Engineer: The target is a response regulator from Sphingomonas, possibly just one domain of it: MPGVTKPLAGQLIVQIEDDSFLANYVGETVASAGAQIIGPARNADEGARLIQRLRVKPNAILVSATIFGVAETCLARALADLDAPVLLVRKDQRRREPPFPYAAVLTLPFAAHQVVDSLSKLRVVAGSRPACPKAIGGSLTPA

The starting design is a 63-residue minibinder: MSPDDRMVVKFREIARDLLGQPSDSTLPDAREFFEAYINFKAKSEGLRQRMLRVLDERLAAAA

Structure prediction before any mutation:
């Protein structure tokens, strides 16, 4: 693939993931696809702190559904304030919804190409602002 | 329990949970995920080969 633009070239991706295997598998996949990855933050507090010190808005944030407990709100608030698209990584689509909006979901099991494809589709669709309900109001965008 | 025993229990749990859920993944994509997991966890070639055989058997039965 030398001399060919990698699928995620120029993207900045944040990873919040407590599972060592998923952090490695997804992190290496994203990096190999040409993105810069920040993290992994291994818990909600680390995630919130990492987001708070970001100097630029990332293209996407990968958040494991296992990061949130019933009462956790610090990370959810940080995610809402950042207003970057969230790609939720979860074990079961039938489980509890997280306390934050998300733009897409990867449900286990998934292959490396599915990670790249999901992030690529967020970039194309996110030409409009997908997870900000109030800002999207009266002006309909194609996506 | 030994590391091998723990890995076998964990792998069976993960396989059962993930293959039983609604998923967009094809069988080859699911296999890629589980193979990557096996490669990450198996500390010996012998354990890796045993886990791969279990995976292939489970996927063949699901097909």
């Amino acid at each position: 693939m030398p001399g060919v633009t990698k699928p995620l070239a120029g993207q900045l991706i944040v990873q919040i993931e407590d599972d060592s295997f998923l952090a490695n598998y997804v992190g290496e996949t994203v990096a190999s696809a040409g993105a810069q990855i920040i993290g992994p933050a291994r818990n909600a507090d680390e995630g919130a702190r990492l987001i708070q010190r970001l100097r630029v808005k990332p293209n996407a944030i990968l958040v494991s559904a296992t990061i949130f407990g019933v009462a956790e709100t610090c990370l959810a608030r940080a995610l809402a304030d950042l207003d970057a698209p969230v790609l939720l990584v979860r074990k079961d689509q039938r489980r509890r919804e997280p306390p934050f909006p998300y733009a897409a979901v990867l449900t286990l099991p998934f292959a490396a190409h599915q990670v790249v494809d999901s992030l690529s589709k967020l970039r194309v669709v996110a030409g409009s602002r997908p997870a900000c309900p109030k800002a999207i109001g009266g002006s309909l965008t194609p996506a | 329990m030994s590391p091998d025993d723990r890995m076998v229990v964990k792998f069976r749990e993960i396989a059962r949970d993930l293959l039983g859920q609604p998923s967009d993944s094809t069988l080859p994509d699911a296999r890629e995920f589980f193979e990557a997991y096996i490669n990450f966890k198996a500390k010996s070639e012998g354990l890796r080969q045993r886990m791969l055989r279990v995976l292939d058997e489970r996927l063949a039965a699901a097909a």

Where do they meet?

Analyst: The site combines the target's helical Phe21, Leu22 and Tyr25 with its Leu108 to Gln114 stretch and a loop around Lys91. The binder covers it with helix 2, Leu18 of helix 1 and the loop between them. All structures and binding outcomes here are computed predictions, not assay measurements.

Engineer: What does the swap F33L do to the binder?

Analyst: Phe33, on helix 2, nestles among the target's Phe21, Leu22, Tyr25, Leu108, Pro109 and Phe110. With leucine, computed binding goes down sharply. Contact with target Leu22 and Phe110 disappears, as do two hydrogen bonds from the binder's loop. Leucine is hydrophobic but probably too small for this pocket.

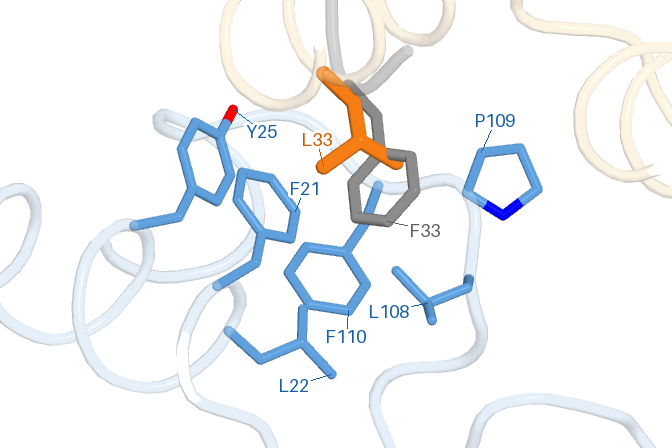
F33L, with the old side chain gray, the new one orange and target residues, including Leu22 and Phe110, blue. The close-ups each come from a single predicted structure, whose polar contacts are dashed; some don't hold up in repeat predictions, and the text doesn't count them.

Engineer: What about L18A/F40M?

Analyst: Binder Leu18 rests against target Leu108 and Pro109, and Phe40, on helix 2, against target Ser20, Phe21 and Asn24. Computed binding holds about level, so the start remains the working design. Ala18 only grazes target Pro109, Met40 keeps target Ser20 and Phe21, and binder Gln21 loses its hydrogen bond. Methionine seems a passable hydrophobic substitute.

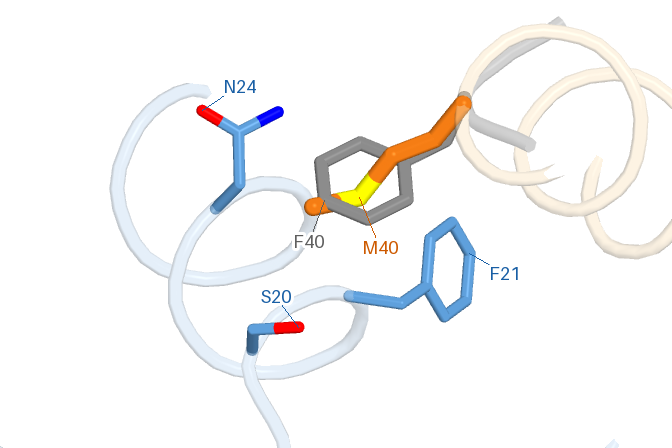
F40M beside target Ser20, Phe21 and Asn24.

Engineer: And F33N?

Analyst: This takes the ring from between the target's helix and its Leu108 to Phe110 loop. Computed binding falls steeply, and no reliable bound arrangement emerges. A small polar amide is likely a poor match for those nonpolar walls.

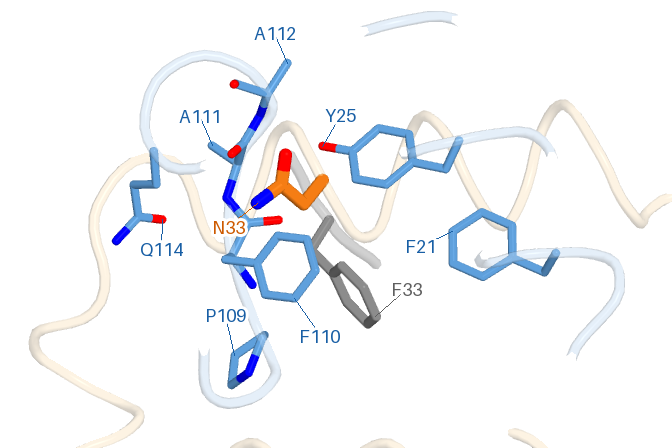
F33N overlaid on the earlier pose, near target Phe21, Tyr25 and Phe110.

Engineer: How does Q21Y/A36L fare?

Analyst: The binder's loop residue Gln21 hydrogen-bonds to the target's Lys91 backbone and touches its Asp92; Ala36, on helix 2, lies against target Phe21 and Tyr25. Computed binding goes far down, leaving the binder's placement uncertain. Losing the amide or crowding the target's rings could each be responsible.

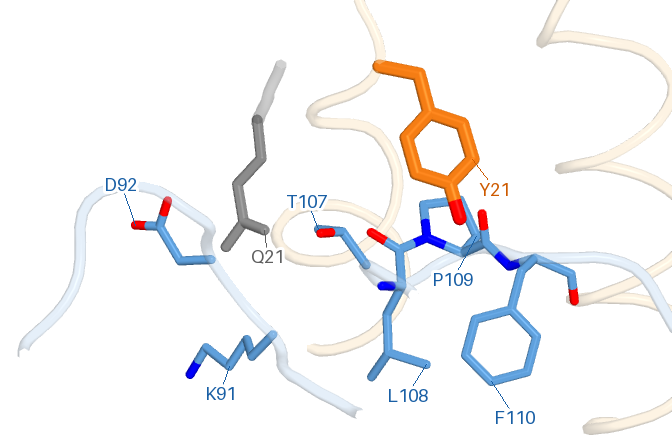
Q21Y overlaid on the earlier pose, near target Lys91 and Asp92.

Engineer: What happens with F33K/A36Y?

Analyst: Both original residues touch target Phe21 and Tyr25. There is a large drop in computed binding, with no dependable pose. Lysine would bury a charge, and tyrosine may not fit alanine's space, but their effects can't be separated.

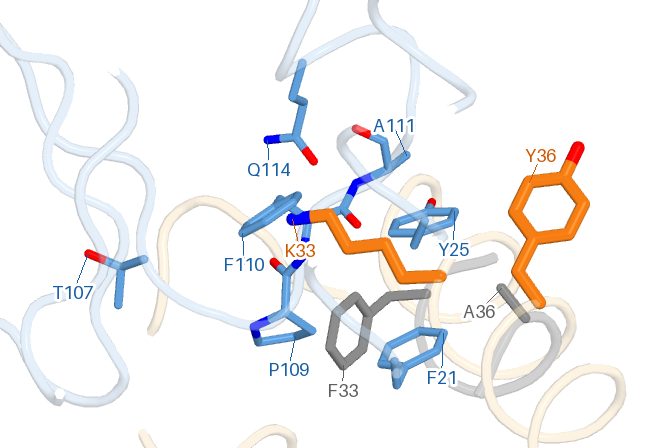
F33K/A36Y overlaid on the earlier pose, near target Phe21, Tyr25 and Pro109.

Engineer: And P3E/F40R?

Analyst: Pro3, in binder helix 1, has no steady target contact, while Phe40 covers target Ser20, Phe21 and Asn24. Computed binding goes down heavily, and the candidate can't be placed with confidence. A charge against target Phe21 is a plausible cause, though P3E may contribute.

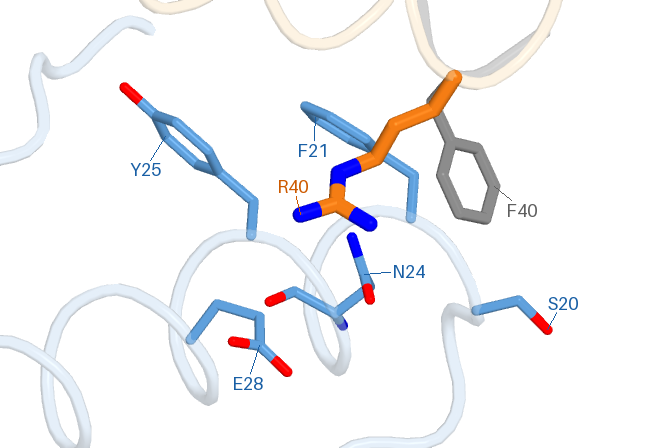
F40R overlaid on the earlier pose, near target Ser20, Phe21 and Asn24.

Engineer: What comes of A36P/F40D?

Analyst: Binder Ala36 and Phe40 both lean on target Phe21. Computed binding plunges, and the complex is poorly defined. Proline may disrupt helix 2, aspartate may be too polar for an aromatic neighbour, or both.

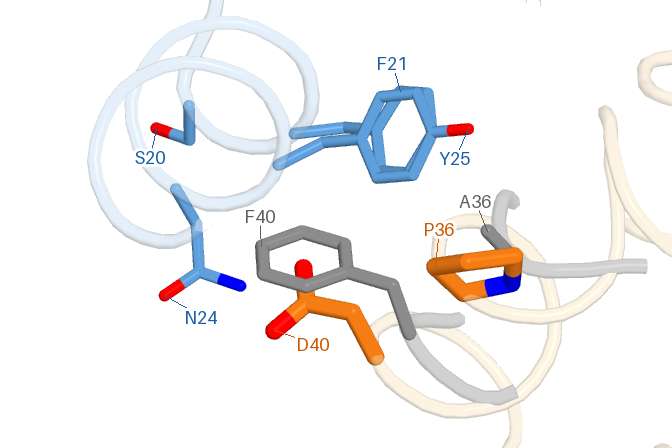
A36P/F40D overlaid on the earlier pose, near target Phe21, Asn24 and Tyr25.

Engineer: How about D29L?

Analyst: Asp29, on helix 2, touches target Ala111, His113 and Gln114, hydrogen-bonding to the histidine. Computed binding goes down. Leu29 reaches only target Gln114, binder Ser25 loses both its hydrogen bonds, and binder Ala30 leaves target Pro109. The polar link probably steadies this whole edge.

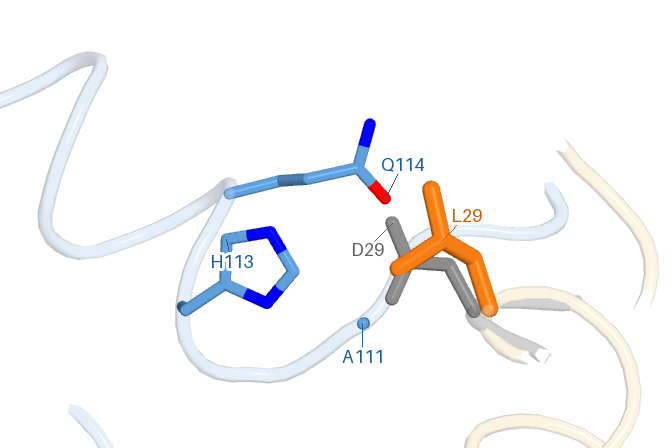
D29L beside target Ala111, His113 and Gln114.

Engineer: And D29W/E32R?

Analyst: Alongside Asp29's bond to target His113, binder Glu32 touches the target's Ala111 and hydrogen-bonds to its Ala112 backbone. This pair sends computed binding far down. Trp29 lies on target Pro109, Phe110 and Ala111, Arg32 finds no steady partner, and binder Gln21 and Ser25 lose their hydrogen bonds. The new packing apparently can't replace that polar network.

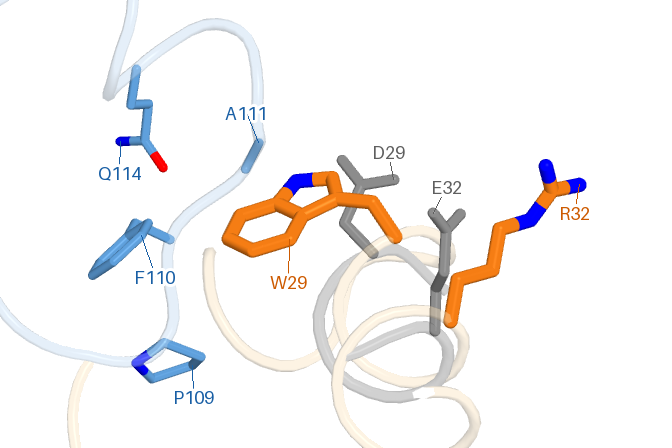
D29W/E32R near target Pro109, Phe110 and Ala111, with the old binder overlaid on the new pose.

Engineer: What does L18Y/F33E do?

Analyst: Binder Leu18 and Phe33 share target Leu108 and Pro109, with Phe33 also filling the pocket. Computed binding drops a long way, without a trustworthy pose. Burying a carboxylate is the likeliest problem, although tyrosine's part is unknown.

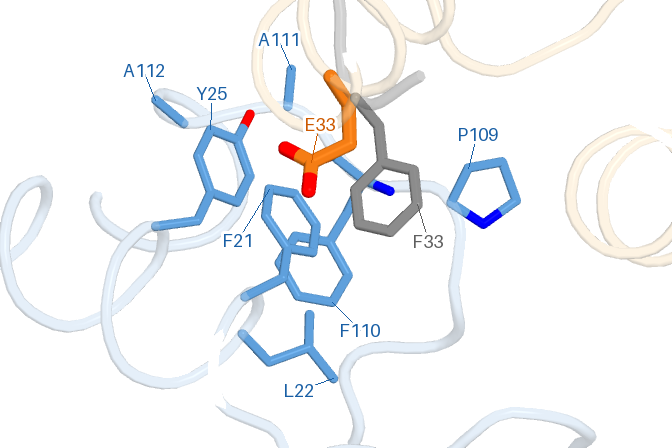
F33E overlaid on the earlier pose, near target Phe21, Leu22 and Tyr25.

Engineer: And L18A/F40R?

Analyst: The old leucine contacts target Leu108 and Pro109, and the old phenylalanine the patch around target Phe21. Computed binding goes down sharply, and no convincing pose remains. Since L18A/F40M holds level, the difference lies at position 40, where arginine's charge presumably suits the patch less than a nonpolar side chain.

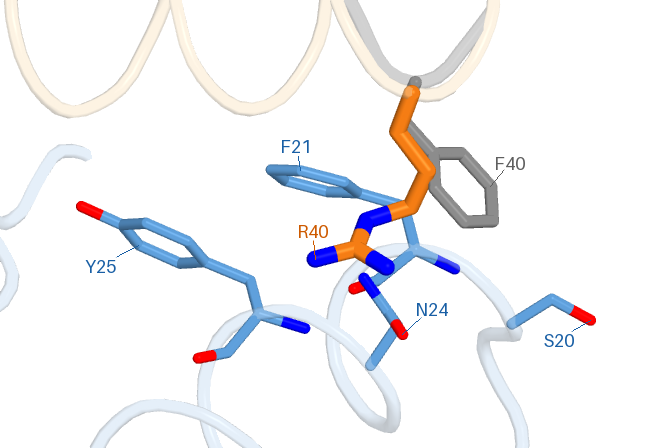
F40R overlaid on the earlier pose, near target Ser20, Phe21, Asn24 and Tyr25.

Engineer: What about S25E?

Analyst: Ser25, in the binder's loop, hydrogen-bonds to the target's Pro109 backbone and its Gln114. Computed binding goes up, and this candidate becomes the working design. Glu25 rests against target Pro109 but makes neither bond, so the contacts don't explain the gain.

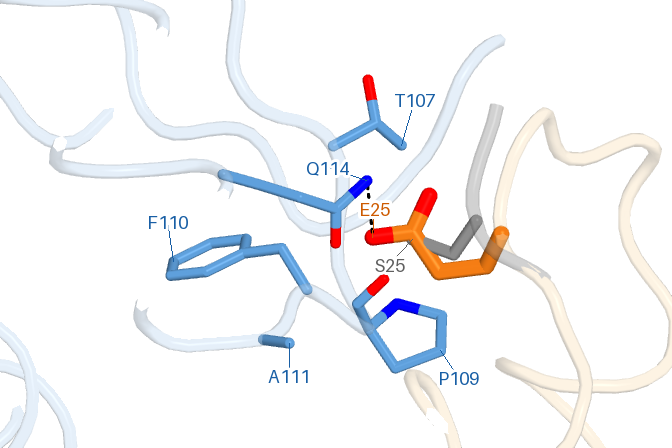
S25E beside target Pro109 and Gln114.

Engineer: From there, how does P22S/F33W fare?

Analyst: The backbone of Pro22, in the binder's loop, hydrogen-bonds to target Gln93, and Phe33 occupies the hydrophobic pocket. Computed binding declines. Trp33 touches the same residues as phenylalanine, while Ser22 loses the bond and just brushes target Pro109. Binder Glu25 leaves that proline, and binder Gln21 gains a bond to the target's Leu108 backbone. Either a looser loop or a bulkier ring might be at fault.

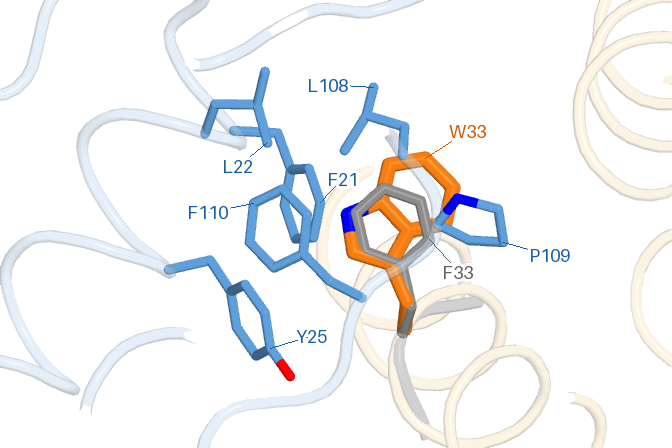
F33W among target Phe21, Leu22, Tyr25 and Phe110.

Engineer: And F33L, now with Glu25 present?

Analyst: Phe33 still spans the pocket from target Phe21 to Phe110. Computed binding again goes far down, this time with no reliable placement. Glu25 evidently doesn't compensate for the missing ring.

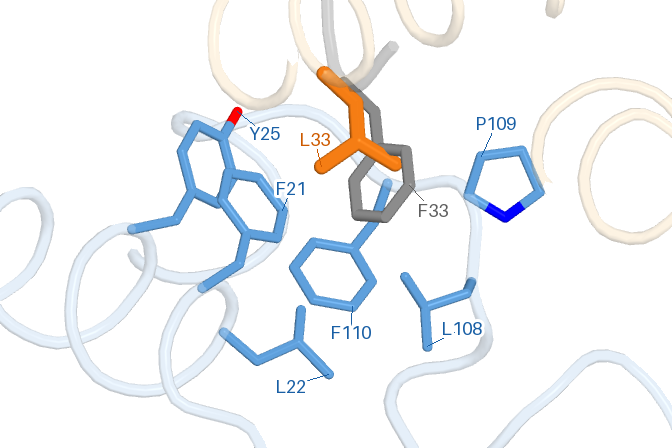
F33L among target Phe21, Tyr25, Leu108 and Pro109.

Engineer: What happens with F34W?

Analyst: Phe34, on helix 2, touches only target Pro109. Computed binding falls greatly, and the pose becomes uncertain. That modest contact hardly explains so large a loss; the bigger ring may crowd the interface or disturb the binder's own core.

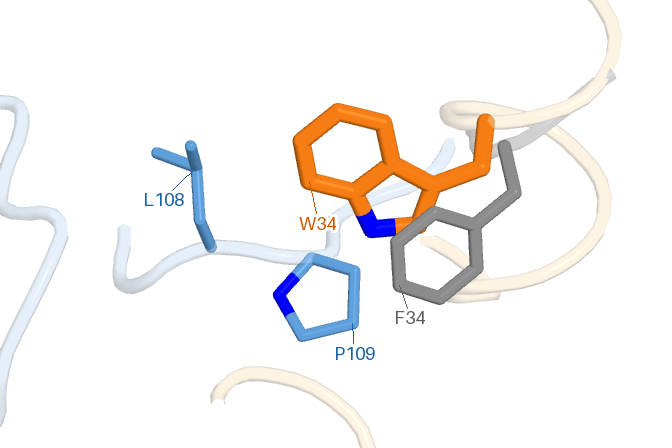
F34W overlaid on the earlier pose, near target Leu108 and Pro109.

Engineer: How about D29N/A36E?

Analyst: Asp29 now touches target Ala111 and bonds to His113, while Ala36 faces target Phe21 and Tyr25. Computed binding is essentially unchanged, so the working design stays. Asn29 keeps the histidine bond, and Glu36 keeps both aromatic neighbours. Binder Glu32 gains a bond to target Tyr25 and binder Leu18 reaches target Lys91, while Glu25 leaves target Pro109. Hydrogen bonding may matter more than charge at position 29, though the swaps could offset each other.

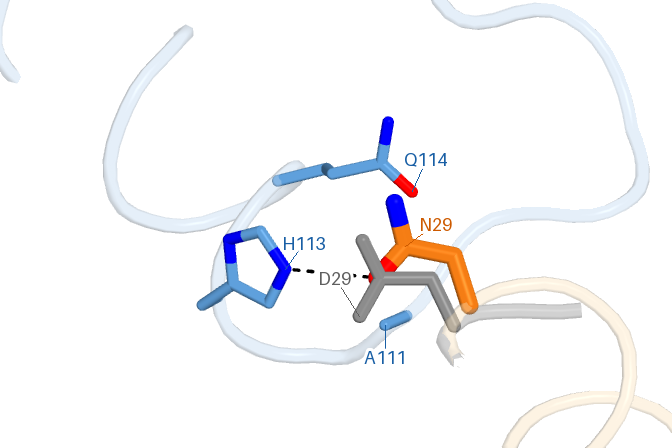
D29N beside target Ala111, His113 and Gln114.

Engineer: And A15I/E25S?

Analyst: Ala15, in binder helix 1, has no steady target contact, and Glu25 lies against target Pro109. Computed binding goes up, making this the working design. Ser25 recovers its bonds to target Pro109 and Gln114, and binder Gln21 gains one to the target's Leu108 backbone. Ile15 makes no steady contact either, so it may act by firming up the binder's own packing.

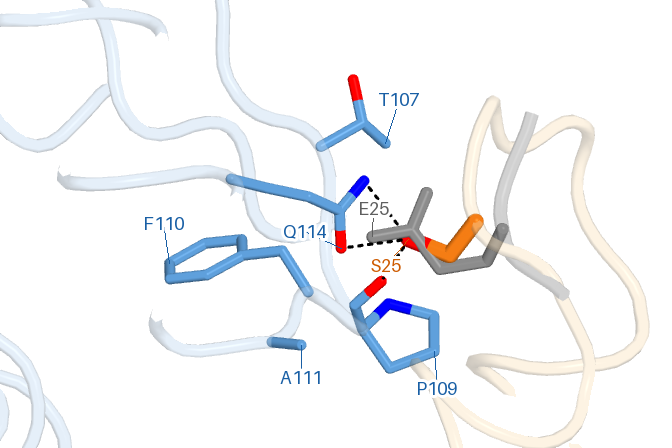
E25S beside target Pro109 and Gln114.

Engineer: Which design is best overall?

Analyst: That last candidate: MSPDDRMVVKFREIIRDLLGQPSDSTLPDAREFFEAYINFKAKSEGLRQRMLRVLDERLAAAA

Its predicted interface is confident, and its computed binding is far above the start's. With serine restored at position 25, A15I is the only net change, so that gain belongs to it.

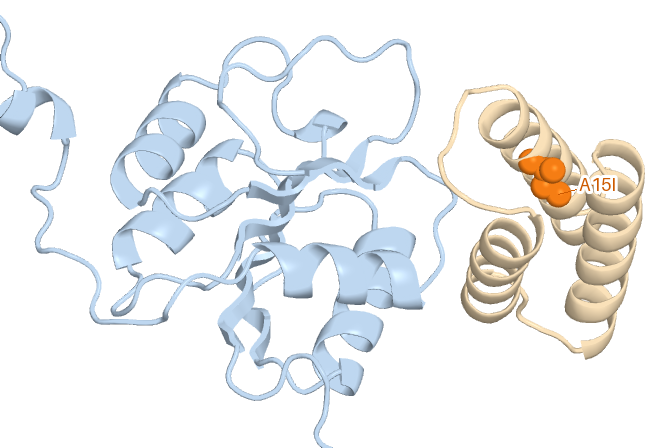
The final complex, with the target pale blue, the binder pale orange and the A15I side chain as orange spheres.

Engineer: So what does this target want from a binder?

Analyst: The predictions favor phenylalanine at binder position 33, filling the pocket between the target's Phe21 helix and Pro109 loop. Around it they favor Phe34 against target Pro109 and a nonpolar residue at 40, phenylalanine or perhaps methionine, against target Phe21. Binder Ala30, Ala36 and Tyr37 complete that surface, while Leu18 seems less essential.

At the rim, they favor hydrogen-bonding side chains: aspartate or perhaps asparagine at 29 for target His113, with binder Gln21, Ser25 and Glu32 reaching the target's backbone. Position 25 has latitude, since glutamate beats serine there when Ala15 is present. Away from the interface, they favor isoleucine at 15.

They disfavor smaller or polar residues at 33, tryptophan at 34, leucine at 29 and arginine at 40. Proline or bulky hydrophobic residues at 36 also look risky, though those appear only in paired swaps.